# Minibinder design against a sigma-70 region 2 domain protein

The target is an RNA polymerase sigma-70 region 2 domain-containing protein from Eubacteriales, and the sequence used may be one domain of it.

Target sequence: MKEVFRLDNKRLDILIARIKESGDETAFAEFYELTSKGLFSYLLSIVRRREVAEDLMQDTYVRFRQSVQSYKSGNPAAFLIEIGKNIAFNHIKRAKYETATDFSEWEPVSGEKSVEELADTTVTDAMKKVLTADEAQIVMLYVVAGFKHREIAEIVKKPVGTVLWTYNNSLKKLRKYLKEEQA

The site is mostly helical, with nonpolar side chains bordered by charged ones. The starting design is a 64-residue minibinder with three helices.

Starting binder sequence: MTAEELRERFKEYLARRYRETGDEEEIFALRGIFALYAYLVRGMDIDEVRRAFIEEVFDEARRQ

Structure prediction before any mutation:
Amino acid sequence: MKEVFRLDNKRLDILIARIKESGDETAFAEFYELTSKGLFSYLLSIVRRREVAEDLMQDTYVRFRQSVQSYKSGNPAAFLIEIGKNIAFNHIKRAKYETATDFSEWEPVSGEKSVEELADTTVTDAMKKVLTADEAQIVMLYVVAGFKHREIAEIVKKPVGTVLWTYNNSLKKLRKYLKEEQA
Amino acid sequence: MTAEELRERFKEYLARRYRETGDEEEIFALRGIFALYAYLVRGMDIDEVRRAFIEEVFDEARRQ
């Protein structure tokens, strides 16, 4: 079975170099085409709303272009994902501040939860209860965004053995939590 | 709802989404959430569910 998306860091580094040197719009367009689906999937896993994920993806590329001069070669996927992560988490924080009373009222608008929302609520609640933010990031990068453990290791700047152990240990903690809660 | 019933419901939902949007990347992202849910609720292997579930989604989408 193939991964959902593949990020070829060598090709991406070539494109970034052209963007840095000349603001090459053709190179940016190709960079966007190669990365946007993976970034969208990652952002969607965080914000759970397609329209919001699309807006945050646009914001991520704006910030990427503002930050590209500081990029060093080797891992452009990590560079882009880190920007997207920060933007998504800032959005969540701002949304809670701006709409703290409105979110409880907003949920009654639906009145019925889809199967998708039920699965997401179970996953999100368990992760919030038993995982640190770093552990949750590793799990979501692997399971949802489809990064390999070596790629995740580069993104989170940890040895791949640590990433593997953290991933497996996090899954065990989540599973144990749900078994105990059902008992 | 049994694990099998829930899995069928997720398959049907994702197949409908794919027929409507043609967006494989969205389906791959959403299957990850379902695979994690299946692990948490039923102890199923995440990698196996991710692989098997996506094939079933595309098979279901083609049937209609």

All structures and outcomes here are computed predictions, with no binding measured. Each trial mutates the baseline, the best binder so far, and is compared with it.

## Trial 1: L to I at position 40, V to W at position 41

This double mutant should bind the target less tightly than the baseline and is set aside. In the binder's second helix, L40 rests against target V123, L174 and L178. Isoleucine keeps the leucine contacts and the backbone hydrogen bond to target R175 but loses V123. Binder V41 only grazes R175, whereas tryptophan reaches target L178 and Q182. A poorer fit at position 40 may outweigh that added surface, but the two effects cannot be separated.

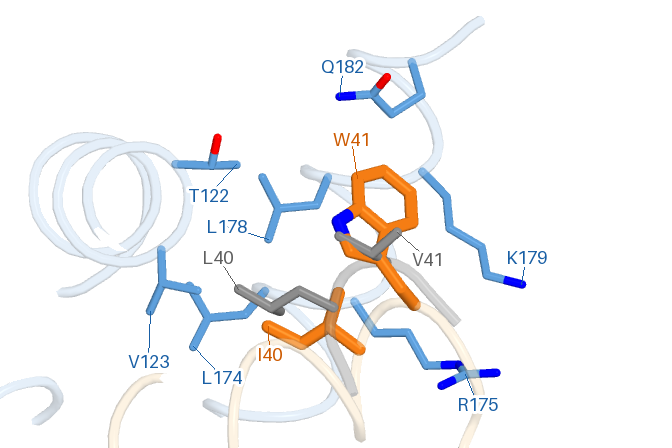
L to I at position 40 and V to W at position 41 near target V123, L174, L178 and Q182, with old side chains gray, new ones orange and target residues blue. Dashes in these pictures mark polar contacts in a single prediction; the description keeps to bonds found in a majority of the models.

## Trial 2: L to Y at position 40

According to the prediction, this variant binds far worse than the baseline, so leucine stays. No reliable bound arrangement emerges, leaving no new contacts to inspect. Plausibly, the nonpolar patch of target V123, L174 and L178 suits leucine better than a rigid ring with a polar hydroxyl.

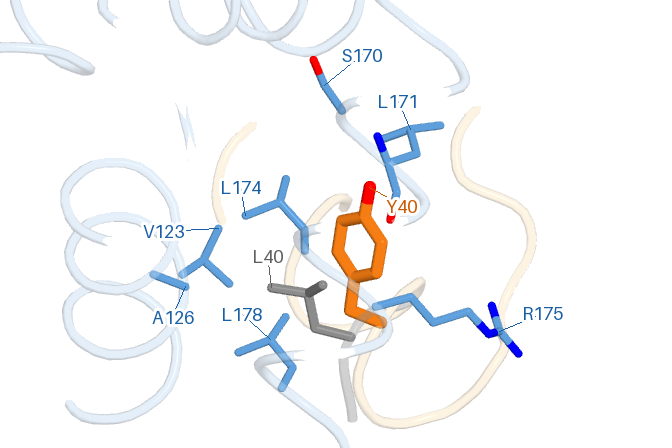
L to Y at position 40, with target V123, L171, L174, R175 and L178.

## Trial 3: R to N at position 42

Predicted binding is on par with the baseline, which is kept. Arginine and asparagine at this second-helix position both merely brush target R175. Removing a positive charge near another might be expected to help, but the contact seems too marginal to matter.

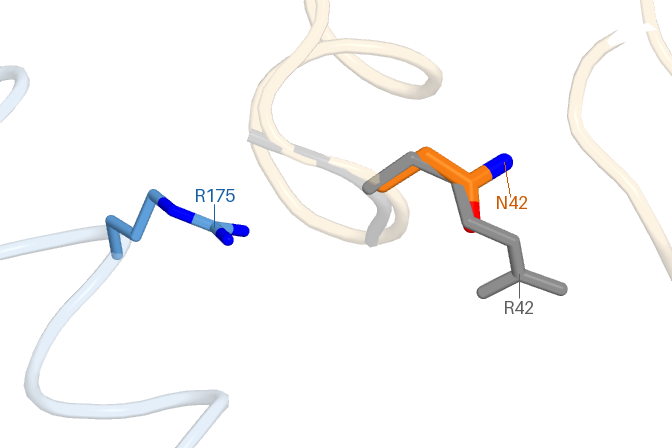
R to N at position 42, beside target R175.

## Trial 4: E to P at position 25

Computed affinity increases, and this variant becomes the baseline. Binder E25, early in the second helix, lies against target V4 and K37. Proline settles against target K37, F40 and S41, with a backbone hydrogen bond to S41, while binder E24 gains salt bridges to target K2 and K37. Proline is often tolerated in a helix's first turn, and its compact nonpolar ring probably suits the surface around target F40.

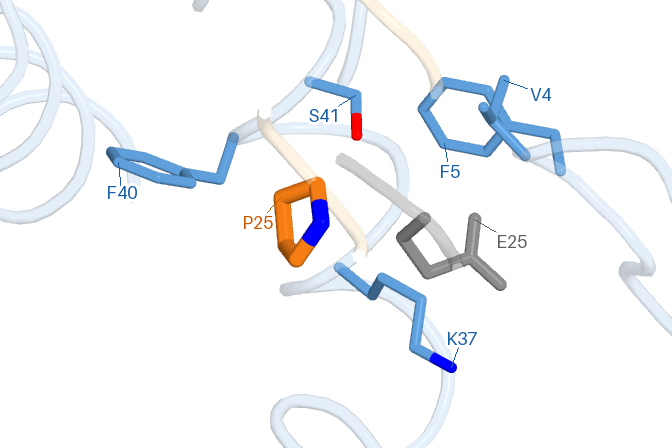
E to P at position 25, with target V4, K37, F40 and S41.

## Trial 5: R to P at position 17

This mutant should bind far more weakly than the baseline and is dropped. Binder R17 has no persistent target contact, yet with proline the binder cannot be placed with confidence. Position 17 lies well into the first helix, where proline removes a backbone hydrogen bond, so a disrupted helix is the likely cause.

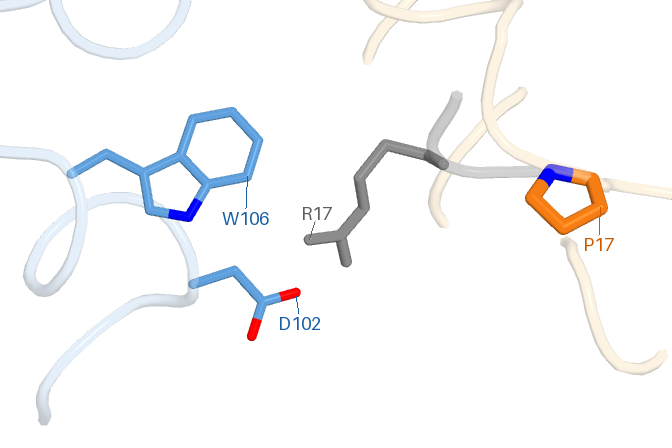
R to P at position 17, with the variant overlaid on the earlier design's pose near target D102 and W106.

## Trial 6: R to Y at position 16, Y to L at position 37

The prediction has this pair binding far worse than the baseline, and neither mutation is kept. Binder R16, in the first helix, makes no lasting target contact, while Y37 in the second covers target A119, T122 and V123. The variant yields no dependable complex. Losing that broad aromatic surface is a reasonable suspect, although the mutation at position 16 could also be responsible.

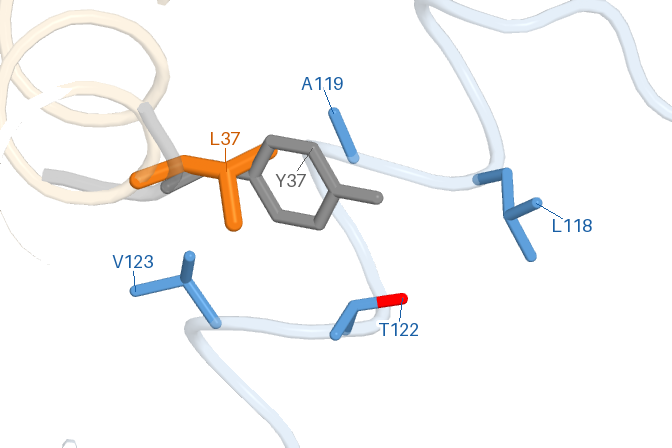
Y to L at position 37, with target L118, A119, T122 and V123.

## Trial 7: Y to R at position 13, R to H at position 50

Modelled binding is far weaker than that of the baseline, which stands. At binder position 13, arginine preserves tyrosine's contact with target E116 and adds a salt bridge. In the third helix, histidine at position 50 still touches target V143 and hydrogen bonds to its backbone, but loses arginine's salt bridge to target E3. Binder E24 and R31 also lose their bridges to target K2 and E3. A looser hold on the target's N-terminus may explain the decline, though neither mutation is tested alone.

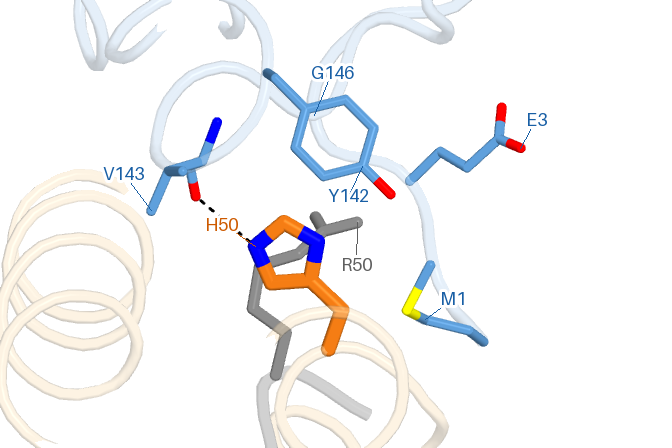
R to H at position 50, with target M1, E3, Y142 and V143.

## Trial 8: F to R at position 10

Predicted affinity falls far below the baseline, so phenylalanine is retained. From the binder's first helix, F10 lies across target V115, E116 and A119. Arginine keeps only E116, with a backbone hydrogen bond but no salt bridge. Despite the nearby acid, this position appears to need nonpolar cover for V115 and A119.

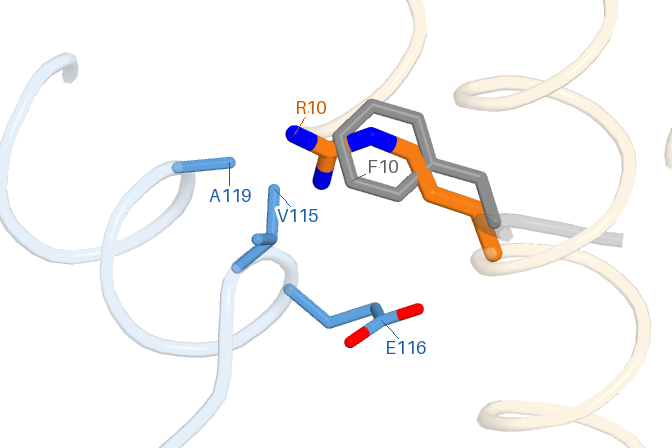
F to R at position 10, with target V115, E116 and A119.

## Trial 9: L to W at position 40

This mutant should bind less well than the baseline and is not adopted. Tryptophan keeps leucine's contacts with target L174, R175 and L178 and adds V123 and A126, while binder L36 gains target V139 and V143. The extra contacts do not explain the decline; the bulky ring may simply fit less comfortably.

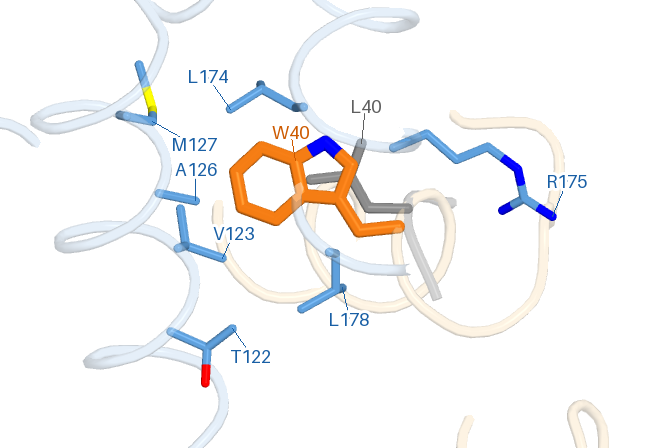
L to W at position 40, with target V123, A126, L174, R175 and L178.

## Trial 10: L to V at position 30

By the prediction, this variant binds far worse than the baseline, and it is discarded. Binder L30, in the second helix, has no consistent target contact, while valine touches target E116. The first helix's contacts also shift: binder R9 loses its salt bridge to E116 and F10 loses E116 and A119, although Y13 and R17 gain polar contacts with E116. Valine is shorter and less favorable in helices, so it may disturb the packing that positions F10.

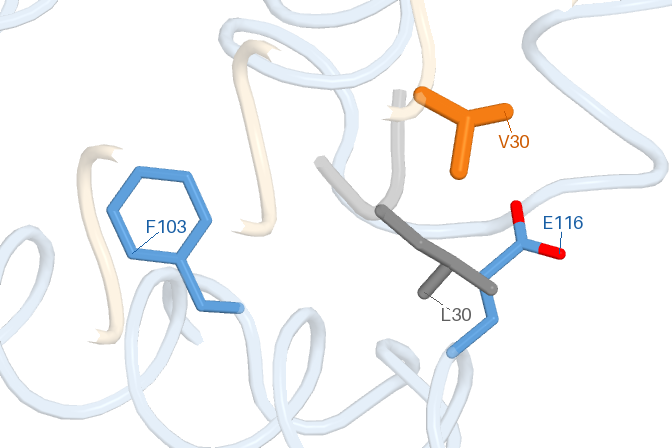
L to V at position 30, with target F103 and E116.

## Trial 11: A to M at position 29

Binding is computed to be stronger, making this the new baseline. Binder A29, in the second helix, touches target L44 and S45; methionine keeps both and extends to R48. Its flexible nonpolar chain probably fills space that alanine leaves open. The gain comes despite losing binder contacts with target K2 and the backbone hydrogen bond from binder P25 to target S41.

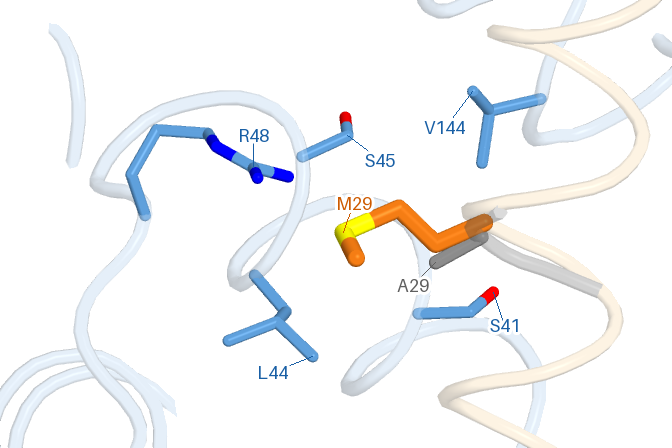
A to M at position 29, with target L44, S45, R48 and V144.

## Trial 12: F to V at position 34, D to I at position 47

Modelled affinity drops far below the baseline, and both mutations are rejected. Binder F34, in the second helix, meets target E116 and A119, and valine holds neither. In the third helix, isoleucine still touches target Y142 but cannot make the hydrogen bond that binder D47 does. Each mutation removes an interaction, so either or both could be responsible.

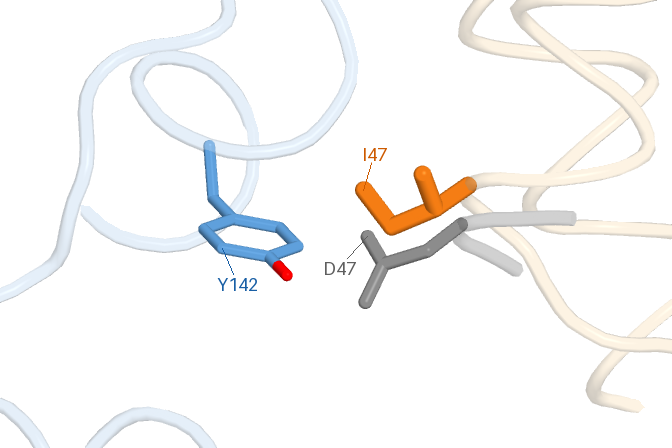
D to I at position 47, beside target Y142.

## Trial 13: L to Y at position 40

On the current baseline, this mutation should again weaken binding greatly, so leucine remains. This time a complex is modelled, with tyrosine keeping leucine's contacts to target L174, R175 and L178 and adding L171. Size alone seems an incomplete explanation, since the larger tryptophan costs less in trial 9. The hydroxyl may be poorly accommodated among the target's leucines.

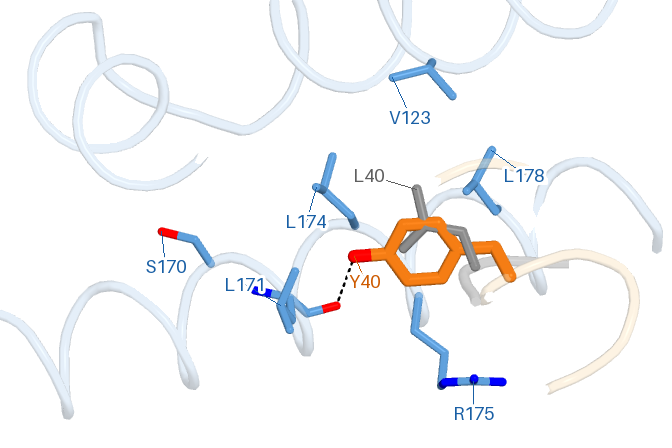
L to Y at position 40, with target V123, S170, L171, L174, R175 and L178.

## Trial 14: R to E at position 63

The prediction has this variant binding much like the baseline, which is unchanged. Position 63 is in the binder's C-terminal tail, where neither residue engages the target consistently. That probably explains why even a charge reversal has little effect.

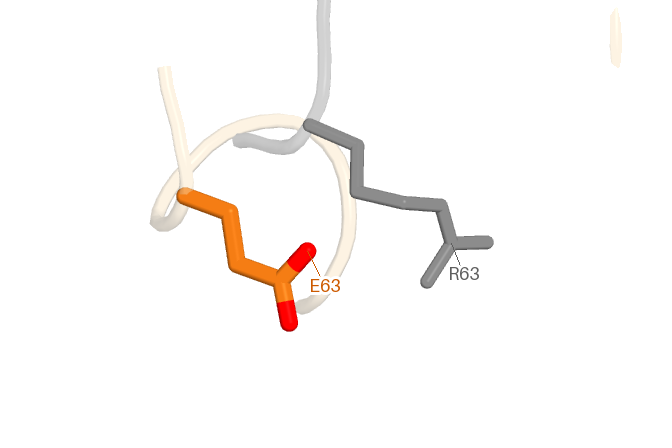
R to E at position 63, with the old binder overlaid on the new pose and no target residue close enough to draw.

## Trial 15: P to V at position 25

Expected binding is weaker than that of the baseline, so proline stays. Valine keeps target K37 and F40 but loses S41, and binder M29 trades target R48 for V144. Nonpolar character alone seems insufficient here: proline's shape or rigidity may seat the start of the second helix better.

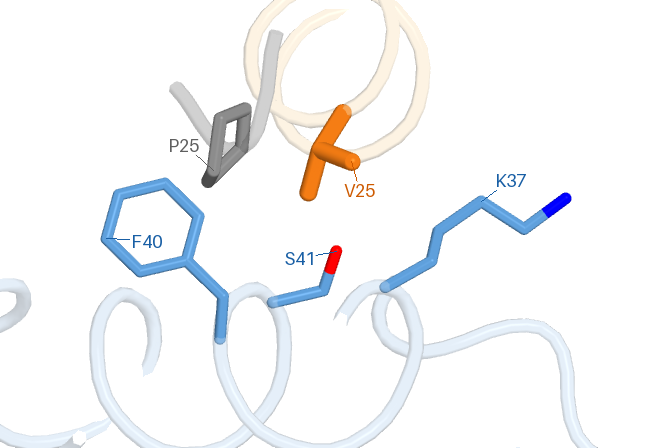
P to V at position 25, with target K37, F40 and S41.

## Trial 16: L to P at position 6

Computed affinity decreases, and the baseline is kept. Binder L6 only skims target V115, and proline has no regular target contact. So small a loss explains little. More likely, proline distorts the first helix just ahead of binder R9 and F10.

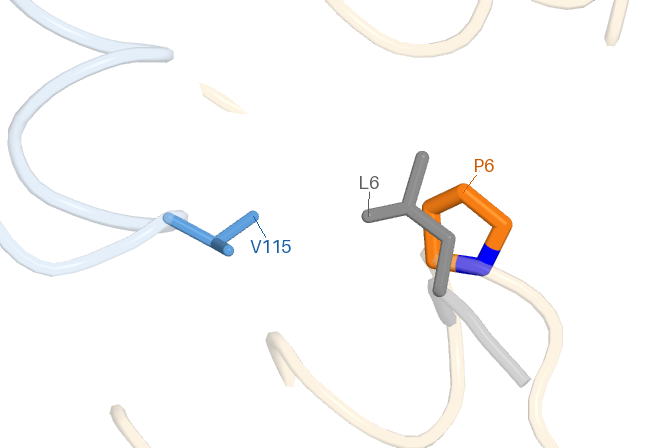
L to P at position 6, beside target V115.

## Trial 17: Y to W at position 13, D to S at position 45

This double mutant should bind more tightly and becomes the baseline. Like tyrosine, tryptophan at binder position 13 lies against target W106 and E116, but offers a broader ring. Position 45, in the loop before the third helix, has no sustained target contact with either residue. Elsewhere, binder L30 gains target W106 and D120, and binder I33 gains target M140. Closer seating around W106 is plausible, but the loop mutation may contribute too.

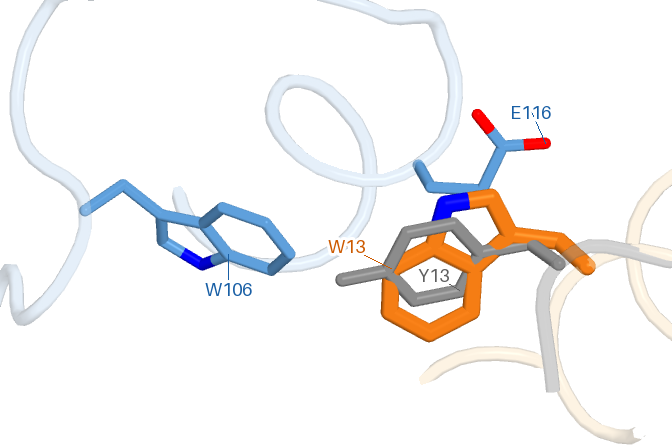
Y to W at position 13, with target W106 and E116.

## The final design

The best design comes from trial 17 and carries Y to W at position 13, E to P at position 25, A to M at position 29 and D to S at position 45. It is predicted to bind far better than the starting design, with a confidently modelled interface.

Final binder sequence: MTAEELRERFKEWLARRYRETGDEPEIFMLRGIFALYAYLVRGMSIDEVRRAFIEEVFDEARRQ

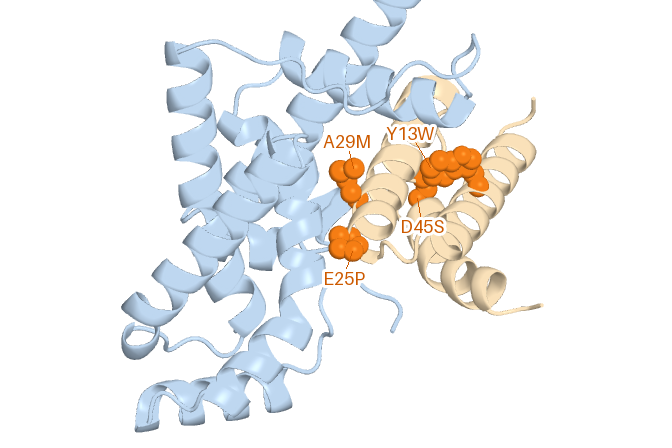
The whole final complex, with the target pale blue, the binder pale orange and side chains that differ from the start as orange spheres.

## What this target wants from a binder

The predictions favor a largely nonpolar second helix as the center of the interface. Proline at binder position 25 suits target K37, F40 and S41, and methionine at 29 reaches across target L44, S45 and R48. Leucine is preferred at 30, near target W106, and at 40, against target L174 and L178. Aromatics at 34 and 37 cover the area around target A119 and are worth keeping, though each is replaced only in a double mutant.

On the first helix, the predictions favor phenylalanine at 10 over target V115 and A119, and probably a large aromatic at 13 against target W106. Polar anchors complete the modelled interface: binder R9 with target E116, binder E24 with target K37, binder D47 with target Y142, and binder R31 and R50 with target E3. Their individual contributions are untested.

The predictions argue against aromatics at 40, arginine at 10, valine at 25 or 30, and proline within the first helix. Positions 42 and 63 tolerate the substitutions tried. Additional contacts alone are a poor guide, and a residue that hardly touches the target may still hold the binder in shape.